# Nanobody variants against ATP synthase subunit delta

An arginine projects from a helix of the target, ATP synthase subunit delta from Alphaproteobacteria, and meets both the CDR2 and CDR3 loops of the starting nanobody. Nearby lie a nonpolar helical surface and a short strand. All structures and mutation effects here are computed, not measured.

Target sequence: MASEKLTISGLAGRYAVALFDLAKEANALDDVAKDLATLEALLNESAELSNLTQSPIFSREQQGKAMAAVAEKAGLGKLVQNFVAVVANNRRLDQLKNIIKEFSRQLAHHKGEVNASVVTAHKLSDEQLDALKAKLKSMVGSDVNVETEVDESLLGGMVVNIGSRMIDSSLKTKLANLEESMKEVG

Starting binder: EVQLVESGGGVVQPGGSLRLSCAASGFAINNYDMYWYRQAAGIERELIASINIIGTARYVDSVKGRFTISRDNSENTMYLQMNSLRAEDTGLYYCARDAEDPDDDIVLGSGPGLYWGQGTLVTVSS

The two are predicted to dock like this:
């Protein structure tokens, strides 16, 4: 059985996959997401914490002890506390923000959120865009975030790209048929 | 150069134990998902245990509770402790590493390429 495909990014992506799988098994995906959001906010707001994770002057032991204290004080769950300890022990705290980003991307993919990029030869009117959004939502079965772009080198019609693991070959066929019918009308 | 060298195989009676080692060179073992496979005569290699980048171990049902995968990052070595061995555990045991560079994008859910060791033979006979 061909599974839906999600491209993950580098080492951070591999840490994120590992955390995602653990959180999914524990039925703790939302709890872990909340904990990671808390951690990301701390990293963004505290220059001292950001420096701790990025600077080579700190030893692995210094980083580990400091991060453990921060995670406990922030009230993070044990799963995330243990995860951060492993990241620190592996000397990868510099990737922590990227790991959080990759986890969020995997969670969105898991929940079936869909983003669509639509390229047309001419700018769509507001009515045309609303109709397109409605049609895509009907085809996909969930809300679709639509971003449009004009490429005047197109001879007509439109190109629709959808990135999500919920996109299967049946949806790709429906999209191709939609694109072809737009050429016939335009 | 990436190398994986298995050792520790041998002949053992049913109910016995063996500890396999997989010595790695050319990469840091804790940056990759690592695997143990086995191959019985006339059968394709089958995954039996894995340990991921954060140390989470997984096992197929046929070995769960009897085999333990572990690693020692300071020796850059992965282990498979095999207890309560059975005749059906006989086979050639391989360690493997995910072939993709950790800096490259990967497509989740596609079958990964693997780097393989040479294998070590385990024979369980009464």
């Amino acid at each position: 059985m061909a599974s839906e495909k999600l491209t993950i990014s580098g080492l951070a992506g591999r840490y994120a996959v590992a955390l995602f799988d653990l959180a999914k098994e524990a039925n703790a995906l939302d709890d872990v997401a909340k904990d990671l959001a808390t951690l990301e906010a701390l990293l963004n707001e505290s220059a001292e914490l950001s420096n701790l994770t990025q600077s080579p002057i700190f030893s692995r032991e210094q980083q580990g002890k400091a991060m453990a204290a921060v995670a406990e004080k922030a009230g993070l769950g044990k799963l995330v506390q243990n995860f951060v300890a492993v990241v620190a022990n592996n000397r990868r705290l510099d990737q922590l923000k990227n790991i959080i980003k990759e986890f969020s991307r995997q969670l969105a993919h898991h929940k079936g959120e869909v983003n669509a990029s639509v390229v047309t030869a001419h700018k769509l009117s507001d009515e045309q865009l609303d109709a397109l959004k409605a049609k895509l939502k009907s085809m996909v079965g969930s809300d679709v975030n639509v971003e449009t772009e004009v490429d005047e080198s197109l001879l007509g019609g439109m190109v629709v790209n959808i990135g999500s693991r919920m996109i299967d070959s049946s949806l790709k066929t429906k999209l191709a048929n939609l694109e072809e019918s737009m050429k016939e009308v335009g | 150069e990436v190398q994986l060298v298995e050792s520790g195989g041998g002949v053992v009676q049913p109910g016995g134990s063996l500890r396999l080692s997989c010595a790695a060179s050319g990469f840091a073992i804790n940056n990759y998902d690592m695997y143990w496979y086995r191959q019985a005569a006339g059968i394709e290699r089958e995954l039996i245990a894995s340990i991921n980048i954060i140390g989470t171990a997984r096992y197929v049902d046929s070995v769960k509770g009897r085999f333990t995968i572990s690693r020692d990052n300071s020796e850059n070595t992965m282990y498979l402790q095999m207890n309560s061995l059975r005749a059906e555990d006989t086979g050639l045991y391989y360690c493997a590493r995910d072939a993709e560079d950790p800096d490259d994008d990967i497509v989740l859910g596609s079958g990964p390429g693997l780097y393989w060791g040479q294998g070590t033979l385990v024979t369980v006979s009464s």

Numbering is sequential along each chain, with no antibody scheme, which makes that arginine target R14. Each trial mutates the incumbent, the best binder so far, and is judged against it.

## Trial 1: I106→Y

Binder I106, in CDR3, pairs its backbone with target I8 and rests against I8 and R14. Would I106→Y disrupt binding?

No, it enhances predicted binding and becomes the incumbent. Tyrosine keeps those contacts, while binder D104 gains a hydrogen bond to target R14, and binder D105 leans on target S9 and bonds to G10. The broad ring may help seat the loop.

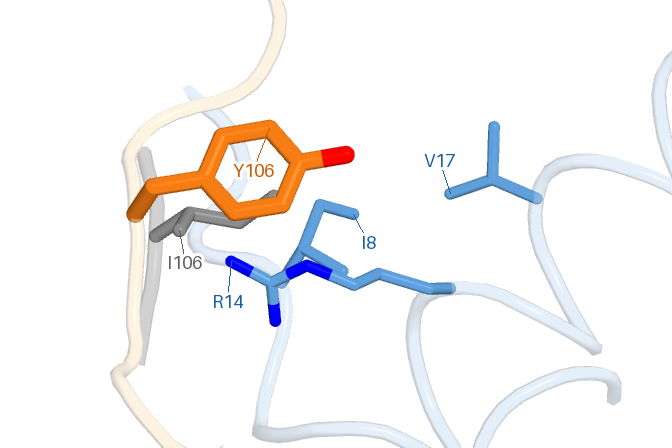
I106→Y, with the old side chain gray, the new one orange, and target I8, R14 and V17 blue. Only one of the repeated predictions is pictured each time, with dashes for its possible hydrogen bonds; only those that persist from model to model count as bonds in the text.

## Trial 2: N30→T

Binder N30, in CDR1, grazes target Y15 and N90. What does N30→T do to affinity?

Nothing meaningful: predicted affinity holds steady, and the incumbent stays. Threonine brushes only Y15, suggesting that asparagine's light contact with N90 contributes little.

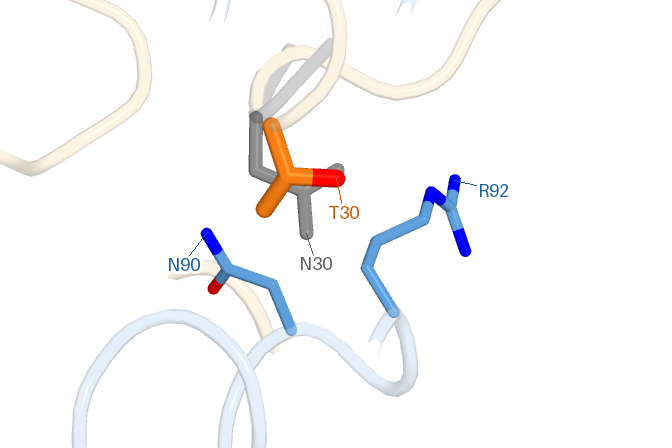
N30→T beside target N90 and R92.

## Trial 3: I53→V

Binder I53, in CDR2, lies against the target's helical R14 and Y15. Does I53→V reduce binding?

Yes, predicted binding falls, so isoleucine stays. Valine touches both residues and hydrogen-bonds through its backbone to target N90, while binder N31 meets target L11. Despite these additions, a side chain one carbon smaller probably fills the space less well.

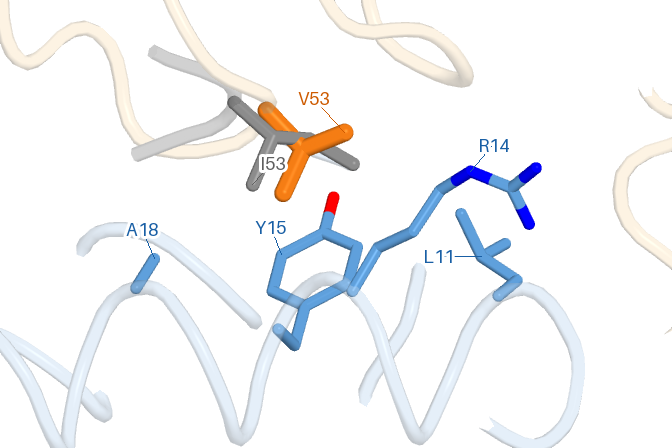
I53→V with target L11, R14, Y15 and A18.

## Trial 4: R58→K

Binder R58, in CDR2, forms a salt bridge with target E25. If only improvements are worth keeping, does R58→K qualify?

It doesn't; predicted binding is flat, and arginine remains. Lysine makes the same bridge, so either positive side chain appears to serve.

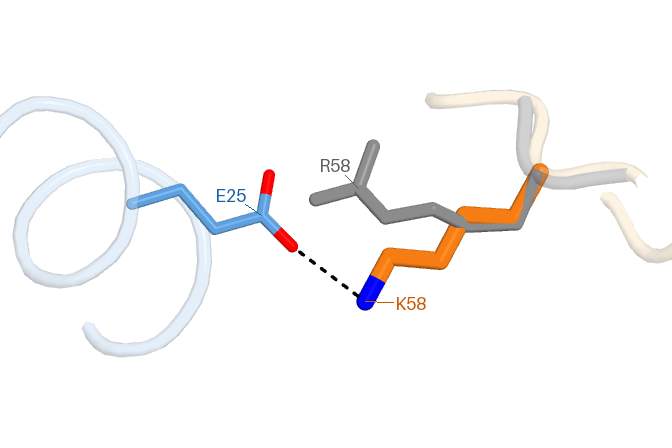
R58→K opposite target E25.

## Trial 5: I54→F

Binder I54, in CDR2, nestles among target Y15, A18, F83 and V86. Is I54→F enhancing, neutral or detrimental for affinity?

It is predicted to be severely detrimental and is dropped. The variant cannot be placed reliably on the target, so its contacts are unknown. A rigid ring may be too bulky for this hydrophobic pocket between helices.

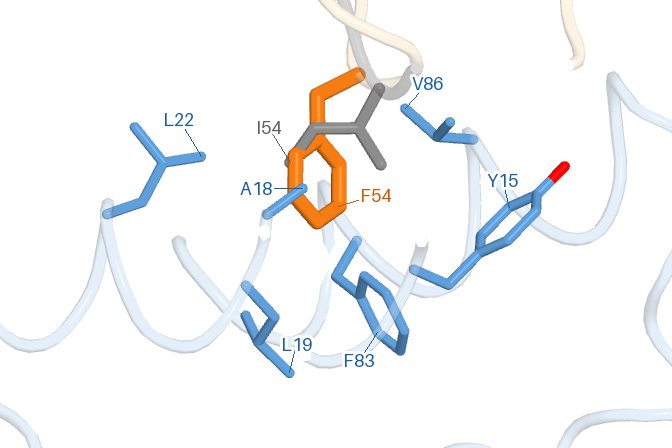
I54→F with target Y15, A18, L19, L22, F83 and V86.

## Trial 6: E100→R

Binder E100, in CDR3, makes glancing contact with target R14. Would E100→R disrupt binding?

No, modelled binding improves, making this the new incumbent. R100 sits close to R14, normally an unfavorable meeting of positive charges, but binder D98 gains a salt bridge with R14. Removing a competing acid may free the target's arginine to pair with a better-placed one.

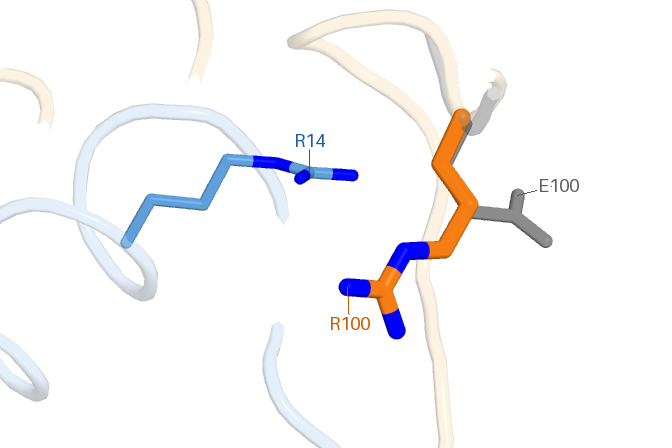
E100→R near target R14.

## Trial 7: R58→N

Binder R58 still pairs with the negative charge of target E25. What does R58→N do to affinity?

It lowers predicted affinity and is set aside. Short, neutral asparagine scarcely reaches E25, and the salt bridge disappears. Since lysine is tolerated, the position seems to need a positive charge on a long side chain.

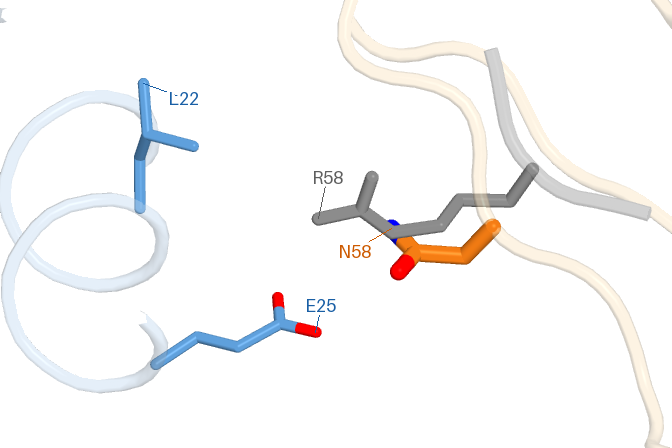
R58→N with target L22 and E25.

## Trial 8: N30→S

Binder N30 now only brushes target N90. Does N30→S reduce binding?

No, computed binding holds, leaving the incumbent in place. Serine has no lasting contact with the target, which again suggests that asparagine supplies little here.

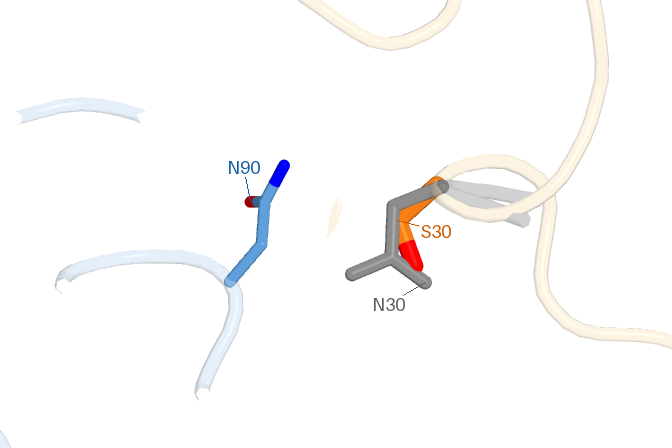
N30→S near target N90.

## Trial 9: N30→V

Binder N30, still just skimming target N90, is exchanged for a branched, nonpolar residue. Does N30→V qualify as an improvement?

It qualifies; predicted binding goes up, and V30 is carried forward. Valine settles against N90. Threonine has a similar shape but gave no gain on an earlier incumbent, so a fully nonpolar surface may be what helps.

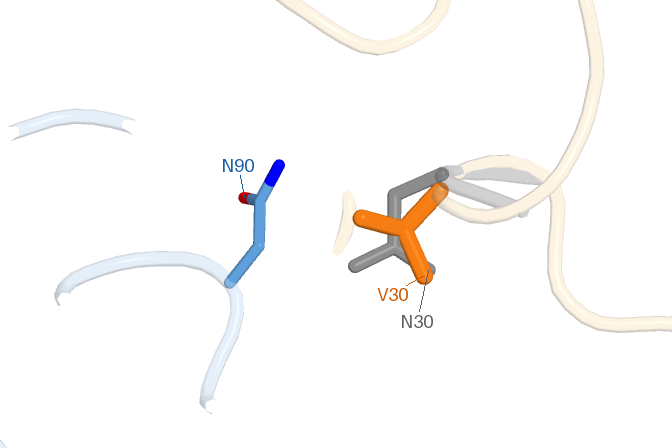
N30→V alongside target N90.

## Trial 10: G111→V

Binder G111, in CDR3, has no consistent contact with the target. Is G111→V enhancing, neutral or detrimental?

It is neutral for predicted affinity, so glycine stays. Valine does not engage the target either. Binder N31 loses a hydrogen bond to target R92, apparently at little cost.

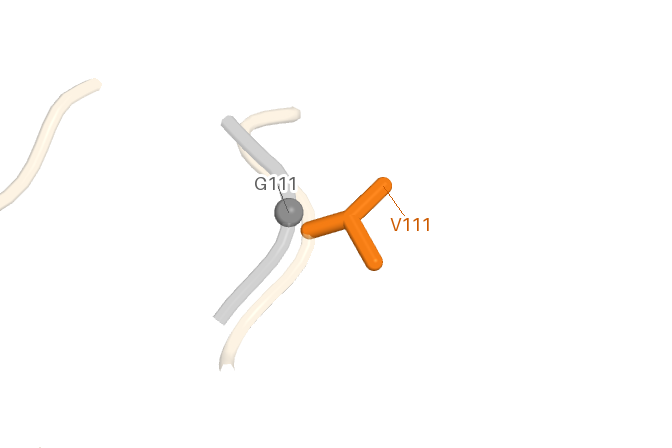
G111→V, with no target residue close enough to draw.

## Trial 11: I53→Q

Binder I53 presses on target R14 and Y15, and its backbone now hydrogen-bonds to target N90. Would I53→Q disrupt binding?

Yes, binding is predicted to weaken, and the mutation is dropped. Glutamine retains these contacts, and the backbone of binder D104 gains a bond to R14, so the contacts alone do not explain the loss. Partly burying a polar amide may be the cost.

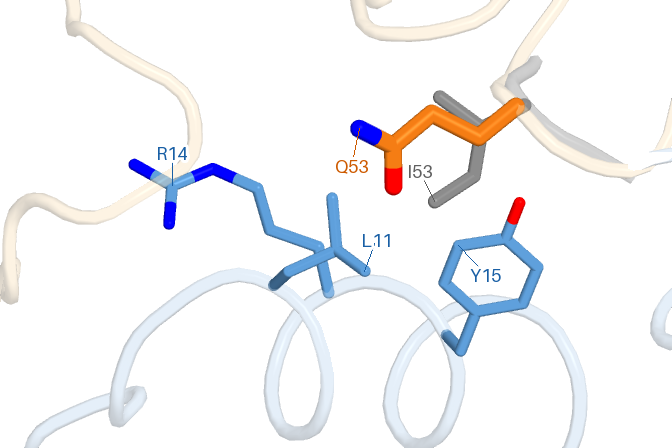
I53→Q among target L11, R14 and Y15.

## Trial 12: Y106→I

Binder Y106 lies against target I8 and R14, with its backbone bonded to that of I8. What does the reversion Y106→I do to affinity?

It lowers computed affinity, so tyrosine remains. Isoleucine keeps the same partners and binder L108 gains contact with target Q106, but binder D105 loses its bond to the backbone of target G10. This supports the idea that the ring helps position the surrounding loop.

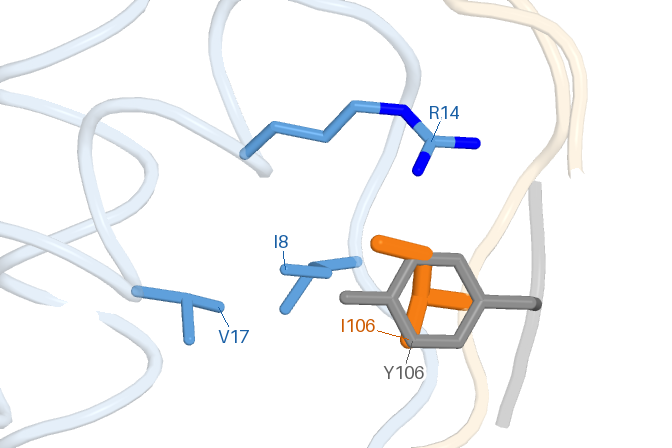
Y106→I with target I8, R14 and V17.

## Trial 13: I53→K

Binder I53 offers a nonpolar surface to target R14 and Y15 and a backbone bond to N90. Does I53→K reduce binding?

Yes, predicted binding drops sharply, and isoleucine is retained. No dependable bound arrangement emerges. Lysine would probably force a positive charge into a snug, nonpolar contact beside R14.

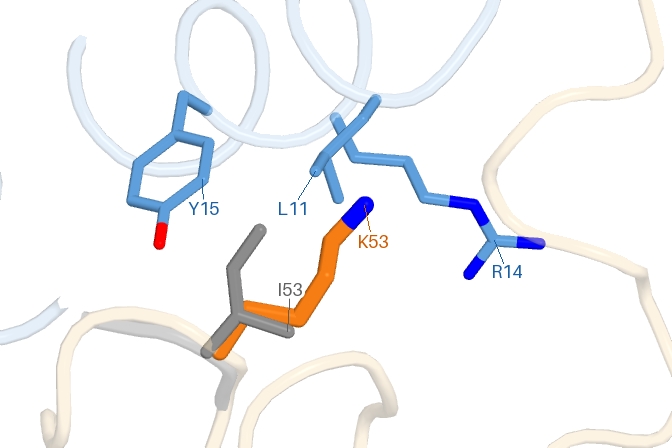
I53→K laid onto the incumbent's pose, with target L11, R14 and Y15.

## Trial 14: D101→T

Binder D101, in CDR3, hydrogen-bonds through its backbone to target R14. On a budget limited to stronger binders, does D101→T qualify?

It doesn't; modelled binding is flat, and the incumbent stands. Threonine preserves the bond, presumably because a main-chain interaction does not require the acidic side chain.

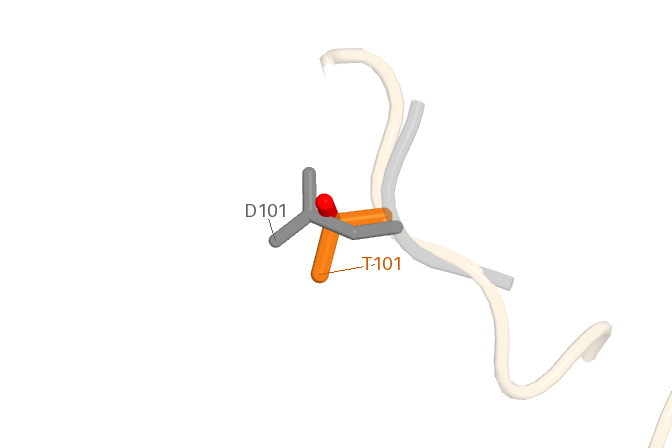
D101→T, with no target residue near enough to be shown.

## Trial 15: D105→S

Binder D105, in CDR3, rests on target T7 and S9 and bonds to the backbone of G10. Should D105→S be classed as enhancing, neutral or detrimental?

The prediction is neutral, and aspartate stays. Serine trades those contacts for a hydrogen bond to S9, which may compensate along this polar stretch of strand.

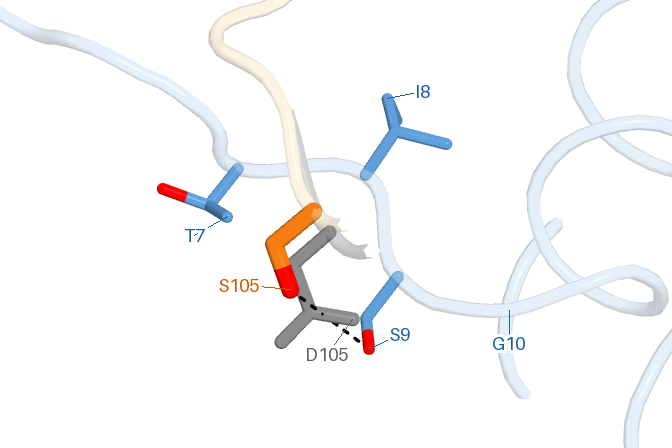
D105→S beside target T7, I8, S9 and G10.

## Trial 16: Y106→F

Binder Y106 meets target I8 and R14 while pairing with the I8 backbone. Would Y106→F, which removes the hydroxyl, disrupt binding?

No, predicted binding looks undisturbed, and the incumbent keeps tyrosine. Phenylalanine makes the same contacts. Given the poorer result with isoleucine, the aromatic ring appears to be the useful part.

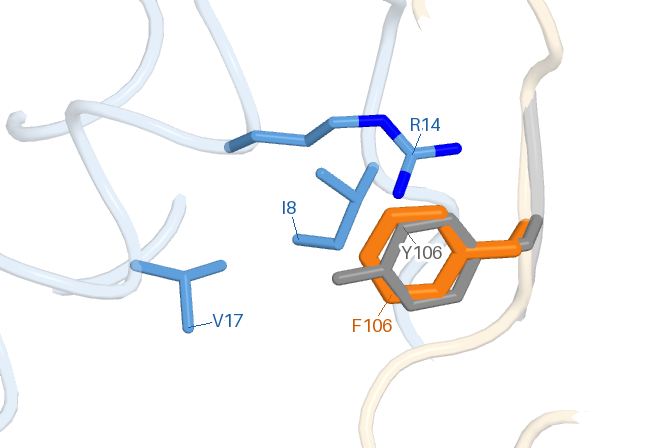
Y106→F with target I8, R14 and V17.

## Trial 17: L108→Y

Binder L108, in CDR3, pairs its backbone with target L6 and leans on L6 and I8. What does L108→Y do to affinity?

Predicted affinity holds steady, so leucine remains. Tyrosine keeps those contacts, reaches target V17 and D21, and hydrogen-bonds to D21. The cost of stripping water from the polar groups may cancel the benefit of touching more surface.

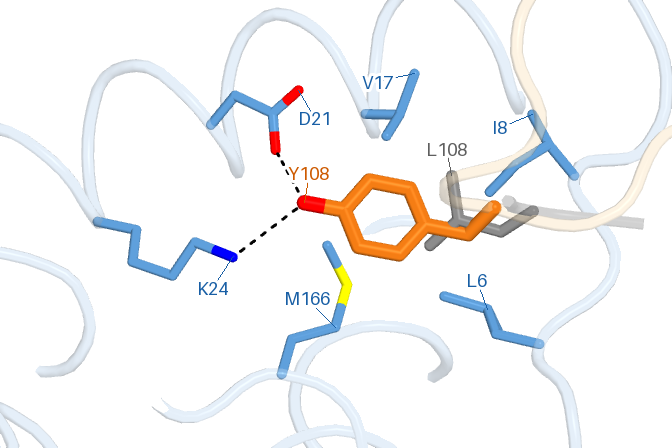
L108→Y with nearby target residues, including L6, I8, V17 and D21.

## Trial 18: V107→L

Binder V107, in CDR3, sits against target K5. Does V107→L reduce binding?

No, computed binding holds, and the incumbent is unchanged. Leucine also rests on K5, a flexible loop residue that can probably accommodate either size.

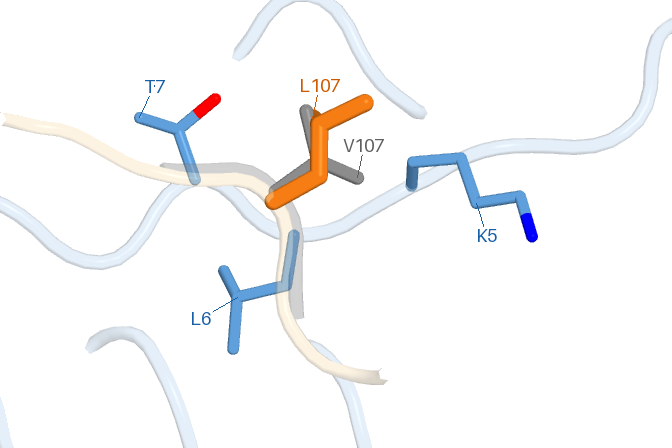
V107→L beside target K5, L6 and T7.

## The best design

The incumbent from trial 9, carrying N30→V + E100→R + I106→Y, is the best overall. It has a confidently modelled interface and is predicted to bind far better than the start.

Final binder: EVQLVESGGGVVQPGGSLRLSCAASGFAIVNYDMYWYRQAAGIERELIASINIIGTARYVDSVKGRFTISRDNSENTMYLQMNSLRAEDTGLYYCARDARDPDDDYVLGSGPGLYWGQGTLVTVSS

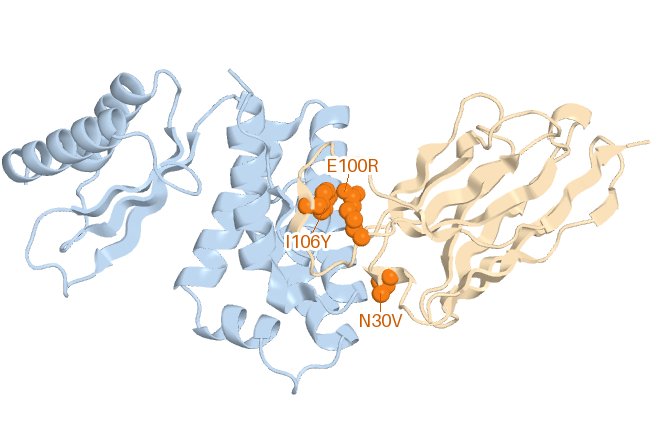
The whole final complex, with the target pale blue, the binder pale orange, and side chains that differ from the start as orange spheres.

## What this target wants from a binder

Against the target's helices, the predictions favor closely fitting aliphatic side chains: binder I53 on target R14 and Y15, binder I54 among target Y15, A18, F83 and V86, and binder V30 on target N90. Binder position 58 does best with arginine or lysine to reach target E25.

Along the target's strand and flanking loops, they favor CDR3 backbone pairing, from binder 102, 106 and 108 to target L11, I8 and L6 respectively, with tyrosine or phenylalanine at 106. Arginine is preferred to glutamate at binder 100, possibly because binder D98 can then bridge to target R14. Binder positions 101, 105, 107, 108 and 111 each tolerate the one substitution tried, without gain.

The changes to avoid, by these predictions, are shortening binder 53 or making it polar, losing the salt bridge at 58, and removing the ring at 106. The heaviest predicted losses come from lysine at 53 and phenylalanine at 54.